The target was an ESX-1 secretion-associated protein from Amycolatopsis.

Target sequence: MSLPDPFDPGPGQGYHVYPEKLRAAADTIAEAAGLLQNFAIVDLANVALGPYDLGLPGTATNLMPGLNGLGTVDRYNAAIDTIQRITAENSTQLAVLSAALGKAANHYEQLDQEAYERMKKLEGEIK

Starting minibinder sequence: QSAKAYSIMRNVMSSETEQAAETLEEEADKDDDDDDDDDEEEVSFIAIIISSIMSYLMDKYAKKL

Structure prediction before any mutation:
């Protein structure tokens, strides 16, 4: 029968923080933020309509009966602009989350380094 | 890595589409003291177009991965 080694940190408990997995998640989320920003700035800007793209008001060229053309374009472009704004806000929130995950990874890595340095210091004192 | 980022993007875009639909419905309700069925038709038309564009753009991003 042997006593537990007081310098042995022991096996992991029910959970374990892995700084490299936090950084991988942060990188993935930052990439998603970049995709959303490109979507908002480039792709959604390219689908906006010109004033007469749904036809001229009061003419036979109107594409759908019951639509006034100019008002419909304005309402459609307002909806696109709303999606652009929400997408840009979501991209910013993902960037903040990514930075927070990176900070968490740094924090747990620092705790691991401090634990290692305490063990190394105790080894030197035993002799 | 890119596939997981695309999945996050797709989920966010789906949530945004639902938010945009709620905003369109709320704006249509503001002028409902009139007999104005054209606003509902216009909102439905715009929502269908936006859903189609969002689906097309999501598929475009999936093919780039």
């Amino acid at each position: 029968m042997s006593l537990p080694d007081p310098f042995d940190p022991g096996p992991g408990q029910g959970y374990h923080v892995y700084p490299e997995k936090l950084r991988a998640a942060a990188d993935t989320i930052a990439e998603a933020a970049g995709l959303l920003q490109n979507f908002a700035i480039v792709d959604l800007a390219n689908v906006a309509l010109g004033p007469y793209d749904l036809g001229l008001p009061g003419t036979a060229t109107n594409l759908m009966p019951g639509l006034n053309g100019l008002g419909t374009v304005d309402r459609y472009n307002a909806a696109i602009d709303t999606i652009q704004r929400i997408t840009a806000e979501n991209s910013t929130q993902l960037a903040v989350l990514s930075a927070a995950l990176g900070k968490a990874a740094n924090h747990y890595e620092q705790l691991d380094q401090e634990a290692y340095e305490r063990m190394k210091k105790l080894e030197g004192e035993i002799k | 890595q890119s596939a997981k980022a695309y999945s996050i993007m797709r989920n966010v875009m789906s949530s945004e589409t639902e938010q945009a639909a709620e905003t369109l419905e709320e704006e249509a309700d503001k002028d409902d003291d009139d007999d104005d069925d054209d606003d509902e038709e216009e909102v439905s038309f715009i929502a269908i177009i936006i859903s189609s564009i969002m689906s097309y753009l999501m598929d475009k991003y999936a093919k780039k991965l």

Every structure and every effect on binding described here came from computation rather than experiment.

## Round 1: position 16

The replacement was E to A at position 16, in the binder's first helix. E16 had rested against target I86 and T87 and hydrogen-bonded to T87 and N90. The predicted binding verdict: greatly improved, making this variant the baseline.

A16 touched only I86, but binder M13, A20 and M58 gained contacts with target T87, T82 and F39, respectively, while binder I8 left target I29. A small, neutral side chain probably let the helix settle better, outweighing the lost hydrogen bonds.

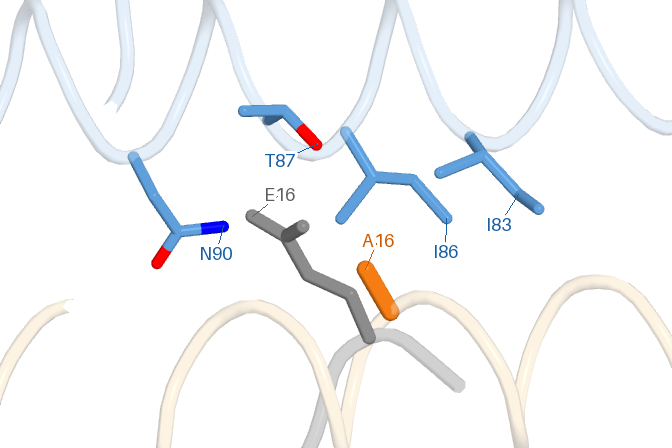
E to A at position 16 near target I86, T87 and N90, with the old side chain gray, the new one orange and target residues blue. These views use one predicted model apiece and draw its polar contacts as dashes; only those that persist from model to model count as bonds in the text.

## Round 2: positions 2, 13 and 16

This round combined S to R at position 2, M to L at 13 and A to W at 16. S2 had hydrogen-bonded to target E31, M13 had touched target L36, F39 and T87, and A16 had met target I86. Predicted target engagement was sharply reduced relative to the baseline.

No reliable bound arrangement emerged. Tryptophan may have crowded a site suited to alanine, though its effect could not be separated from the others.

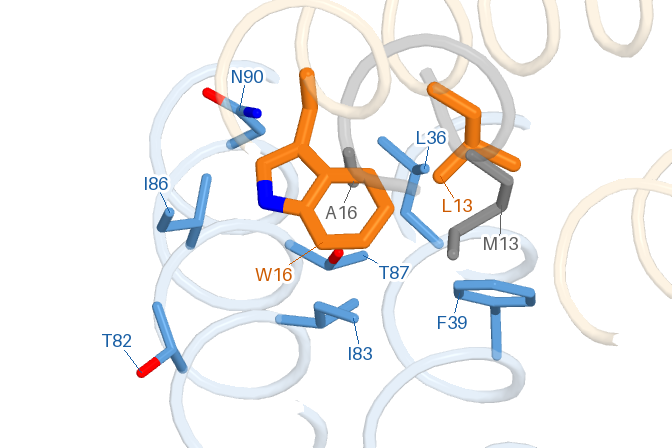
M to L at position 13 and A to W at 16, with target L36, F39, I86 and T87.

## Round 3: position 2

The binder received S to A at position 2, whose hydroxyl had hydrogen-bonded to target E31. The modelled variant seemed to bind less strongly than the baseline.

A2 only grazed E31, and binder M13 and M58 lost their contacts with target T87 and F39. Alanine lacks the hydroxyl, so that hydrogen bond probably helped hold the helix's start in place.

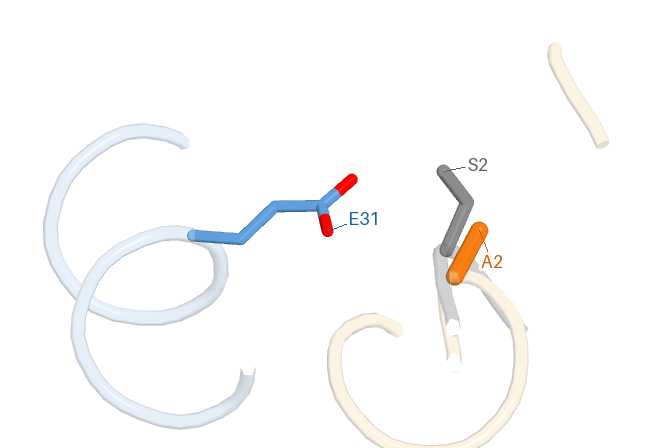
S to A at position 2, beside target E31.

## Round 4: positions 6, 8 and 12

The replacements were Y to F at position 6, I to N at 8 and V to W at 12. Y6 had brushed target L35, I8 had rested on target A32, and V12 had met target L36 and N90. Predicted binding strength was far lower than for the baseline.

The complex could not be modelled with confidence. Asparagine may have suited a nonpolar contact poorly, or tryptophan may have been too wide.

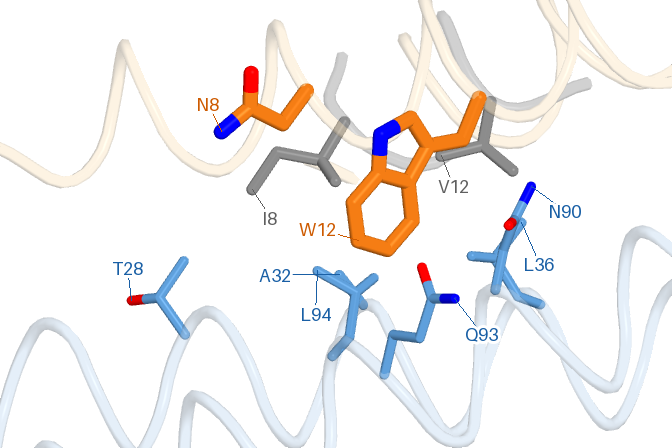
V to W at position 12 and I to N at 8, with target A32, L36 and N90.

## Round 5: positions 16 and 42

A to R at position 16 came with E to I at 42, in the second helix. A16 had touched target I86, while E42 had hydrogen-bonded to target T72, including its backbone, and formed a salt bridge with target R75. The computed binding verdict: much worse.

No dependable placement was found. Isoleucine cannot make glutamate's polar bonds, and arginine returned bulk and charge to position 16, so either could have been responsible.

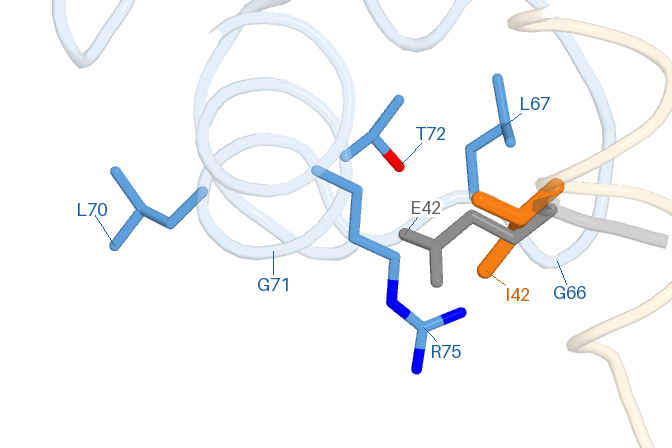
E to I at position 42, near target L67, T72 and R75.

## Round 6: position 57

Next came L to A at position 57, where the second helix had lain against target F39 and D43. Modelled engagement was reduced relative to the baseline.

A57 reached only F39, and the binder shifted. New contacts formed with target T72, A79 and T82, but binder D39 lost its salt bridge to target R75 and binder E42 its bond to the target T72 backbone. Leucine's reach apparently helped position the whole helix.

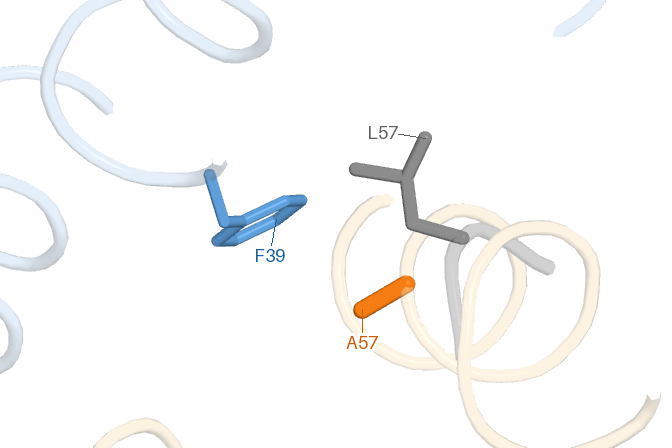
L to A at position 57 beside target F39, with the old binder superimposed on the new arrangement.

## Round 7: positions 24 and 58

This round paired L to S at position 24 with M to F at 58. L24 had leaned on target R75, and M58 on target F39. The variant was predicted to bind far less strongly than the baseline.

Its position on the target was uncertain. Serine may have uncovered the nonpolar stem of R75, or a rigid ring may have fitted worse than flexible methionine.

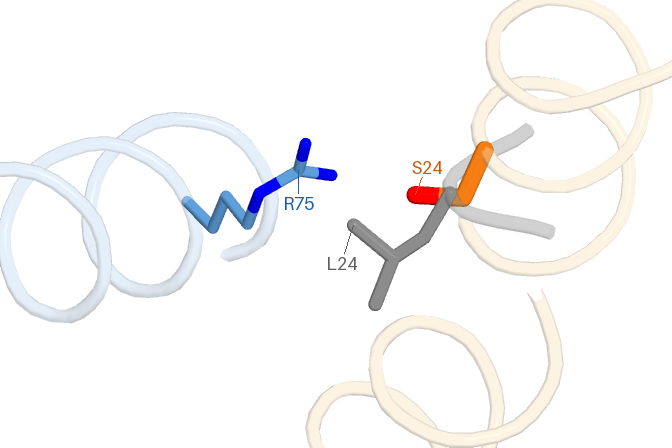
L to S at position 24, beside target R75.

## Round 8: positions 17, 28 and 45

The replacements were T to V at position 17, A to W at 28 and F to W at 45. T17 and A28 had skimmed target I83 and R75, respectively, and F45 had rested on target M64 and L67. Expected binding strength was much lower than for the baseline.

V17 remained marginal, W28 lay against R75, and W45 moved to target T72. Despite added packing elsewhere, the binder's D39 salt bridge and E42 bond to the target backbone disappeared. The larger rings may have disturbed this polar cluster.

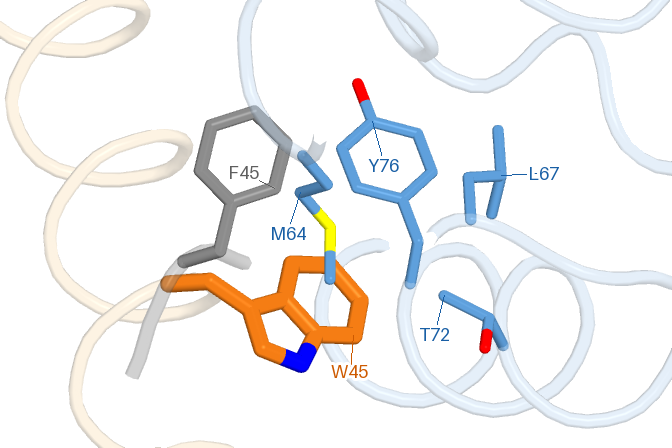
F to W at position 45, with target M64, L67, T72 and Y76.

## Round 9: position 61

The binder received Y to A at position 61, late in the second helix. Y61 had touched target L35, F39 and D43 and hydrogen-bonded to target N38 and D43. The predicted binding verdict: worsened.

A61 made no lasting contact, and binder M9 lost target F39. Tyrosine probably suited this mixed surface by offering a ring to the nonpolar residues and a hydroxyl to the polar ones.

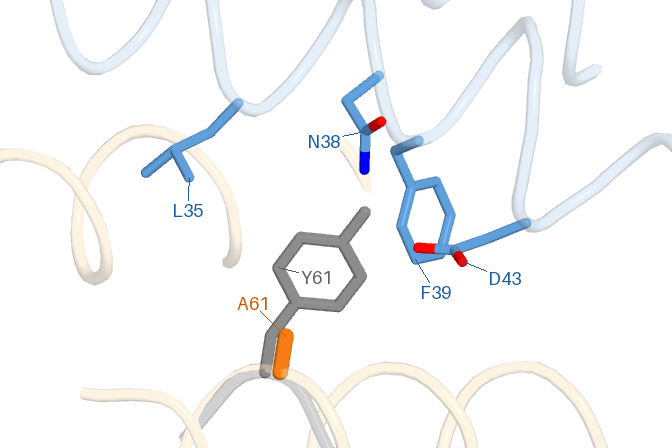
Y to A at position 61, with target L35, N38, F39 and D43.

## Round 10: positions 9, 19 and 45

This round combined M to K at position 9, Q to D at 19 and F to Y at 45. M9 had nestled against target L35, L36 and F39, Q19 against target I86, and F45 against target M64 and L67. Computed engagement fell far below the baseline.

No trustworthy complex resulted. Each replacement added charge or polarity against hydrophobic residues, with lysine a plausible but unproven culprit.

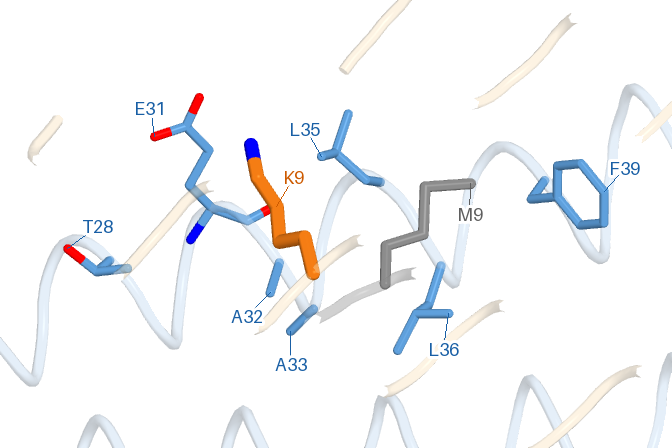
M to K at position 9 near target L35, L36 and F39, with the variant superimposed on the earlier design's arrangement.

## Round 11: positions 20 and 28

A to H at position 20 came with A to D at 28. A20 had sat against target T82 and I83, while A28 had grazed target R75. In the model, the variant seemed to bind much less strongly than the baseline.

H20 kept its partners and added target A79, D28 found no stable partner, and binder I46 lost target T72. These modest changes did not explain so large a drop, although histidine may have strained a tight fit.

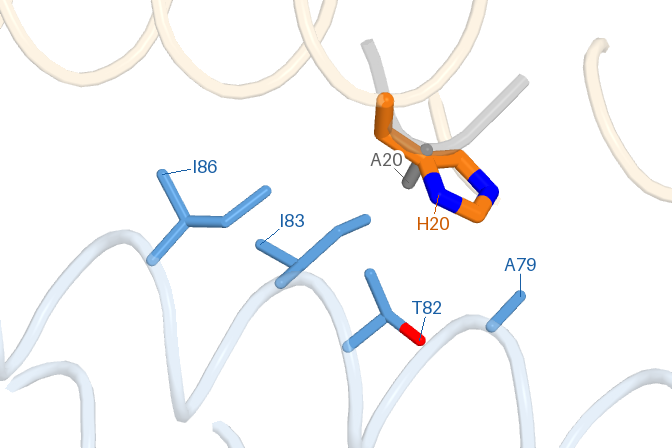
A to H at position 20, with target A79, T82, I83 and I86.

## Round 12: positions 1, 45 and 54

The replacements were Q to L at position 1, F to R at 45 and M to F at 54. Q1 had brushed target E31, F45 had covered target M64 and L67, and M54 had touched target F39 and I83. Predicted binding strength was lower than for the baseline.

L1 stayed peripheral, neither R45 nor F54 held a contact, and binder M9 lost target F39. Lost hydrophobic packing was the likely cost.

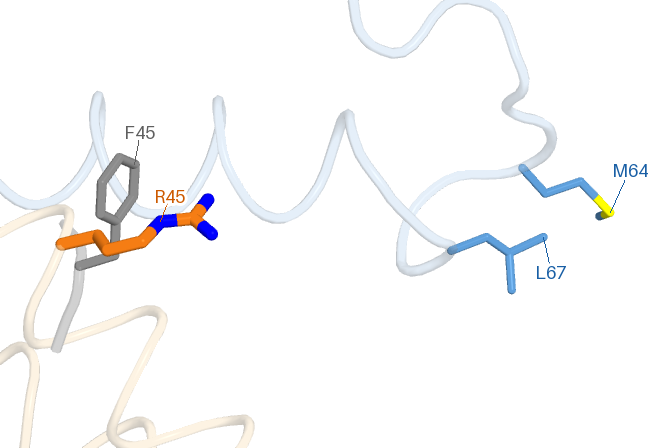
F to R at position 45, near target M64 and L67.

## Round 13: positions 38 and 57

This round paired D to V at position 38 with L to V at 57. Binder D38 had lacked a stable partner, while L57 had touched target F39 and D43. The modelled binding verdict: worse than the baseline.

V38 remained unengaged, and V57 kept leucine's partners. Binder E42 added packing against target R75, but binder D39 lost its salt bridge and binder M13 left target L36 and T87. As in round 6, shortening position 57 may have unsettled distant contacts, though here it was not tested alone.

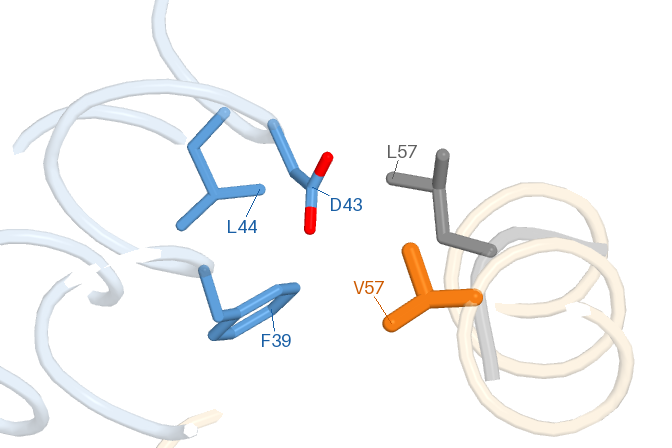
L to V at position 57, with target F39, D43 and L44.

## Round 14: positions 28 and 42

A to S at position 28 came with E to W at 42. A28 had skimmed target R75, and E42 had bonded to target T72 and R75. Predicted engagement was greatly reduced relative to the baseline.

S28 held no contact, and W42 met only target L67. The binder's D39 salt bridge and I46 contact with T72 also vanished. Nonpolar packing apparently could not substitute for glutamate's bonds, although serine may have contributed.

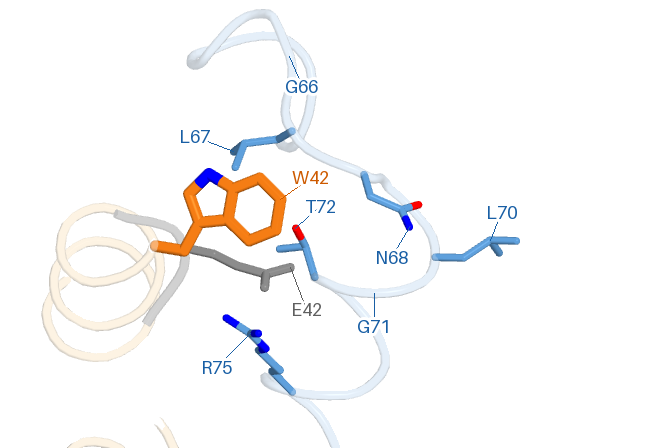
E to W at position 42, with target L67, T72 and R75.

## Round 15: positions 13 and 49

The replacements were M to Q at position 13 and I to L at 49. M13 had touched target L36, F39 and T87, and I49 had barely reached target Y76. The variant was predicted to bind more strongly than the baseline, and took its place.

Q13 kept F39 and hydrogen-bonded to T87. Binder L49 settled against Y76, and binder F45 gained target L54 and T72. Glutamine's polar tip and leucine's different branching may both have helped.

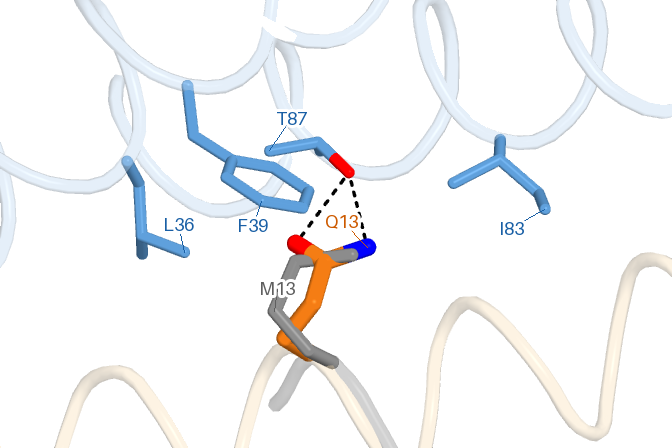
M to Q at position 13, with target L36, F39, I83 and T87.

## Round 16: positions 42 and 46

This round combined E to L at position 42 with I to M at 46. E42 had touched target L67 and bonded to target T72 and R75, while I46 had lain against target T72, R75 and Y76. Computed binding strength was far lower than for the baseline.

L42 only grazed its neighbours, M46 lost R75, and binder F45 gave up its recent gains. As in the earlier rounds at position 42, losing the carboxylate was a likely cause.

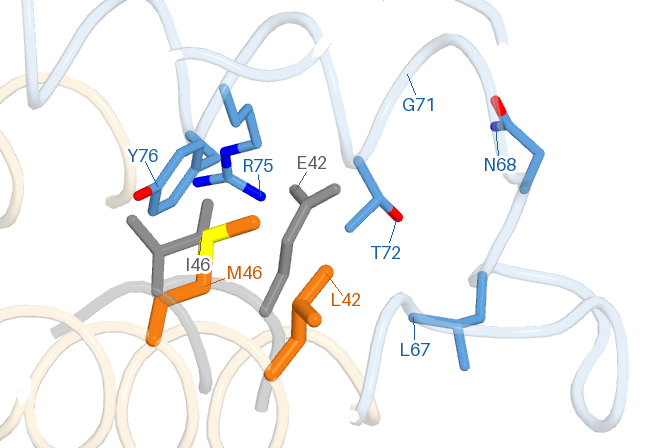
E to L at position 42 and I to M at 46, with target L67, T72, R75 and Y76.

## Round 17: positions 12, 29 and 53

The replacements were V to M at position 12, D to K at 29 and I to V at 53. V12 had touched target L36 and N90, D29 had lacked a partner, and I53 had met target V47 and Y76. The predicted binding verdict: improved, and all three were kept.

M12 reached target N90 and L94, K29 stayed unengaged, and V53 retained only V47. Binder Q13 gained packing against target L36 and T87, and binder I50 gained target A79, while binder M54 lost target L44. Slender methionine may have fitted where tryptophan had not, but no replacement could be credited alone.

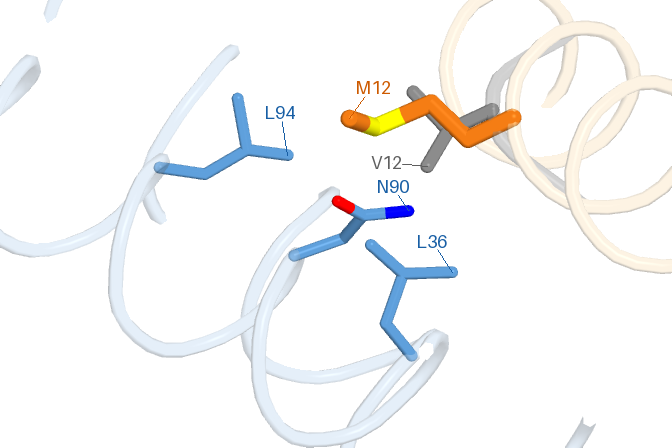
V to M at position 12, with target L36, N90 and L94.

## What the predictions favored

The best design carried the replacements from rounds 1, 15 and 17 and was predicted, with a confidently modelled interface, to bind far better than the start.

Final sequence: QSAKAYSIMRNMQSSATEQAAETLEEEAKKDDDDDDDDDEEEVSFIAILISSVMSYLMDKYAKKL

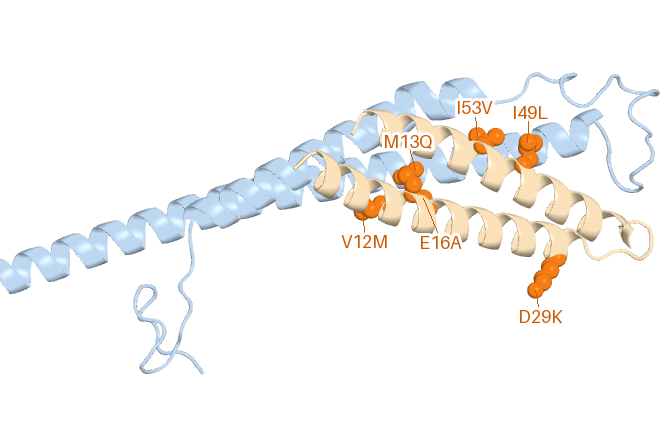
The final complex, with the target pale blue, the binder pale orange and side chains differing from the start as orange spheres.

On the binder's first helix, the predictions favored a hydroxyl at position 2 for target E31 and small alanine at 16 against target I86, each tested alone. Combined replacements gave weaker support for flexible methionine at binder positions 9 and 12, glutamine at 13 for target T87, and alanine at 20.

On the second helix, they favored binder L57 and Y61 against the target's F39 and D43 patch, again each tested alone. Less directly, they favored glutamate at binder position 42 for target T72 and R75, phenylalanine at 45 for the target's hydrophobic loop residues, and leucine at 49 for target Y76.

The changes to avoid, by these predictions, were shortening the side chains at binder positions 57 and 61, removing the hydroxyl at 2 or the carboxylate at 42, placing charge against hydrophobic patches, and putting large rings at close-fitting positions such as 12, 16 and 20.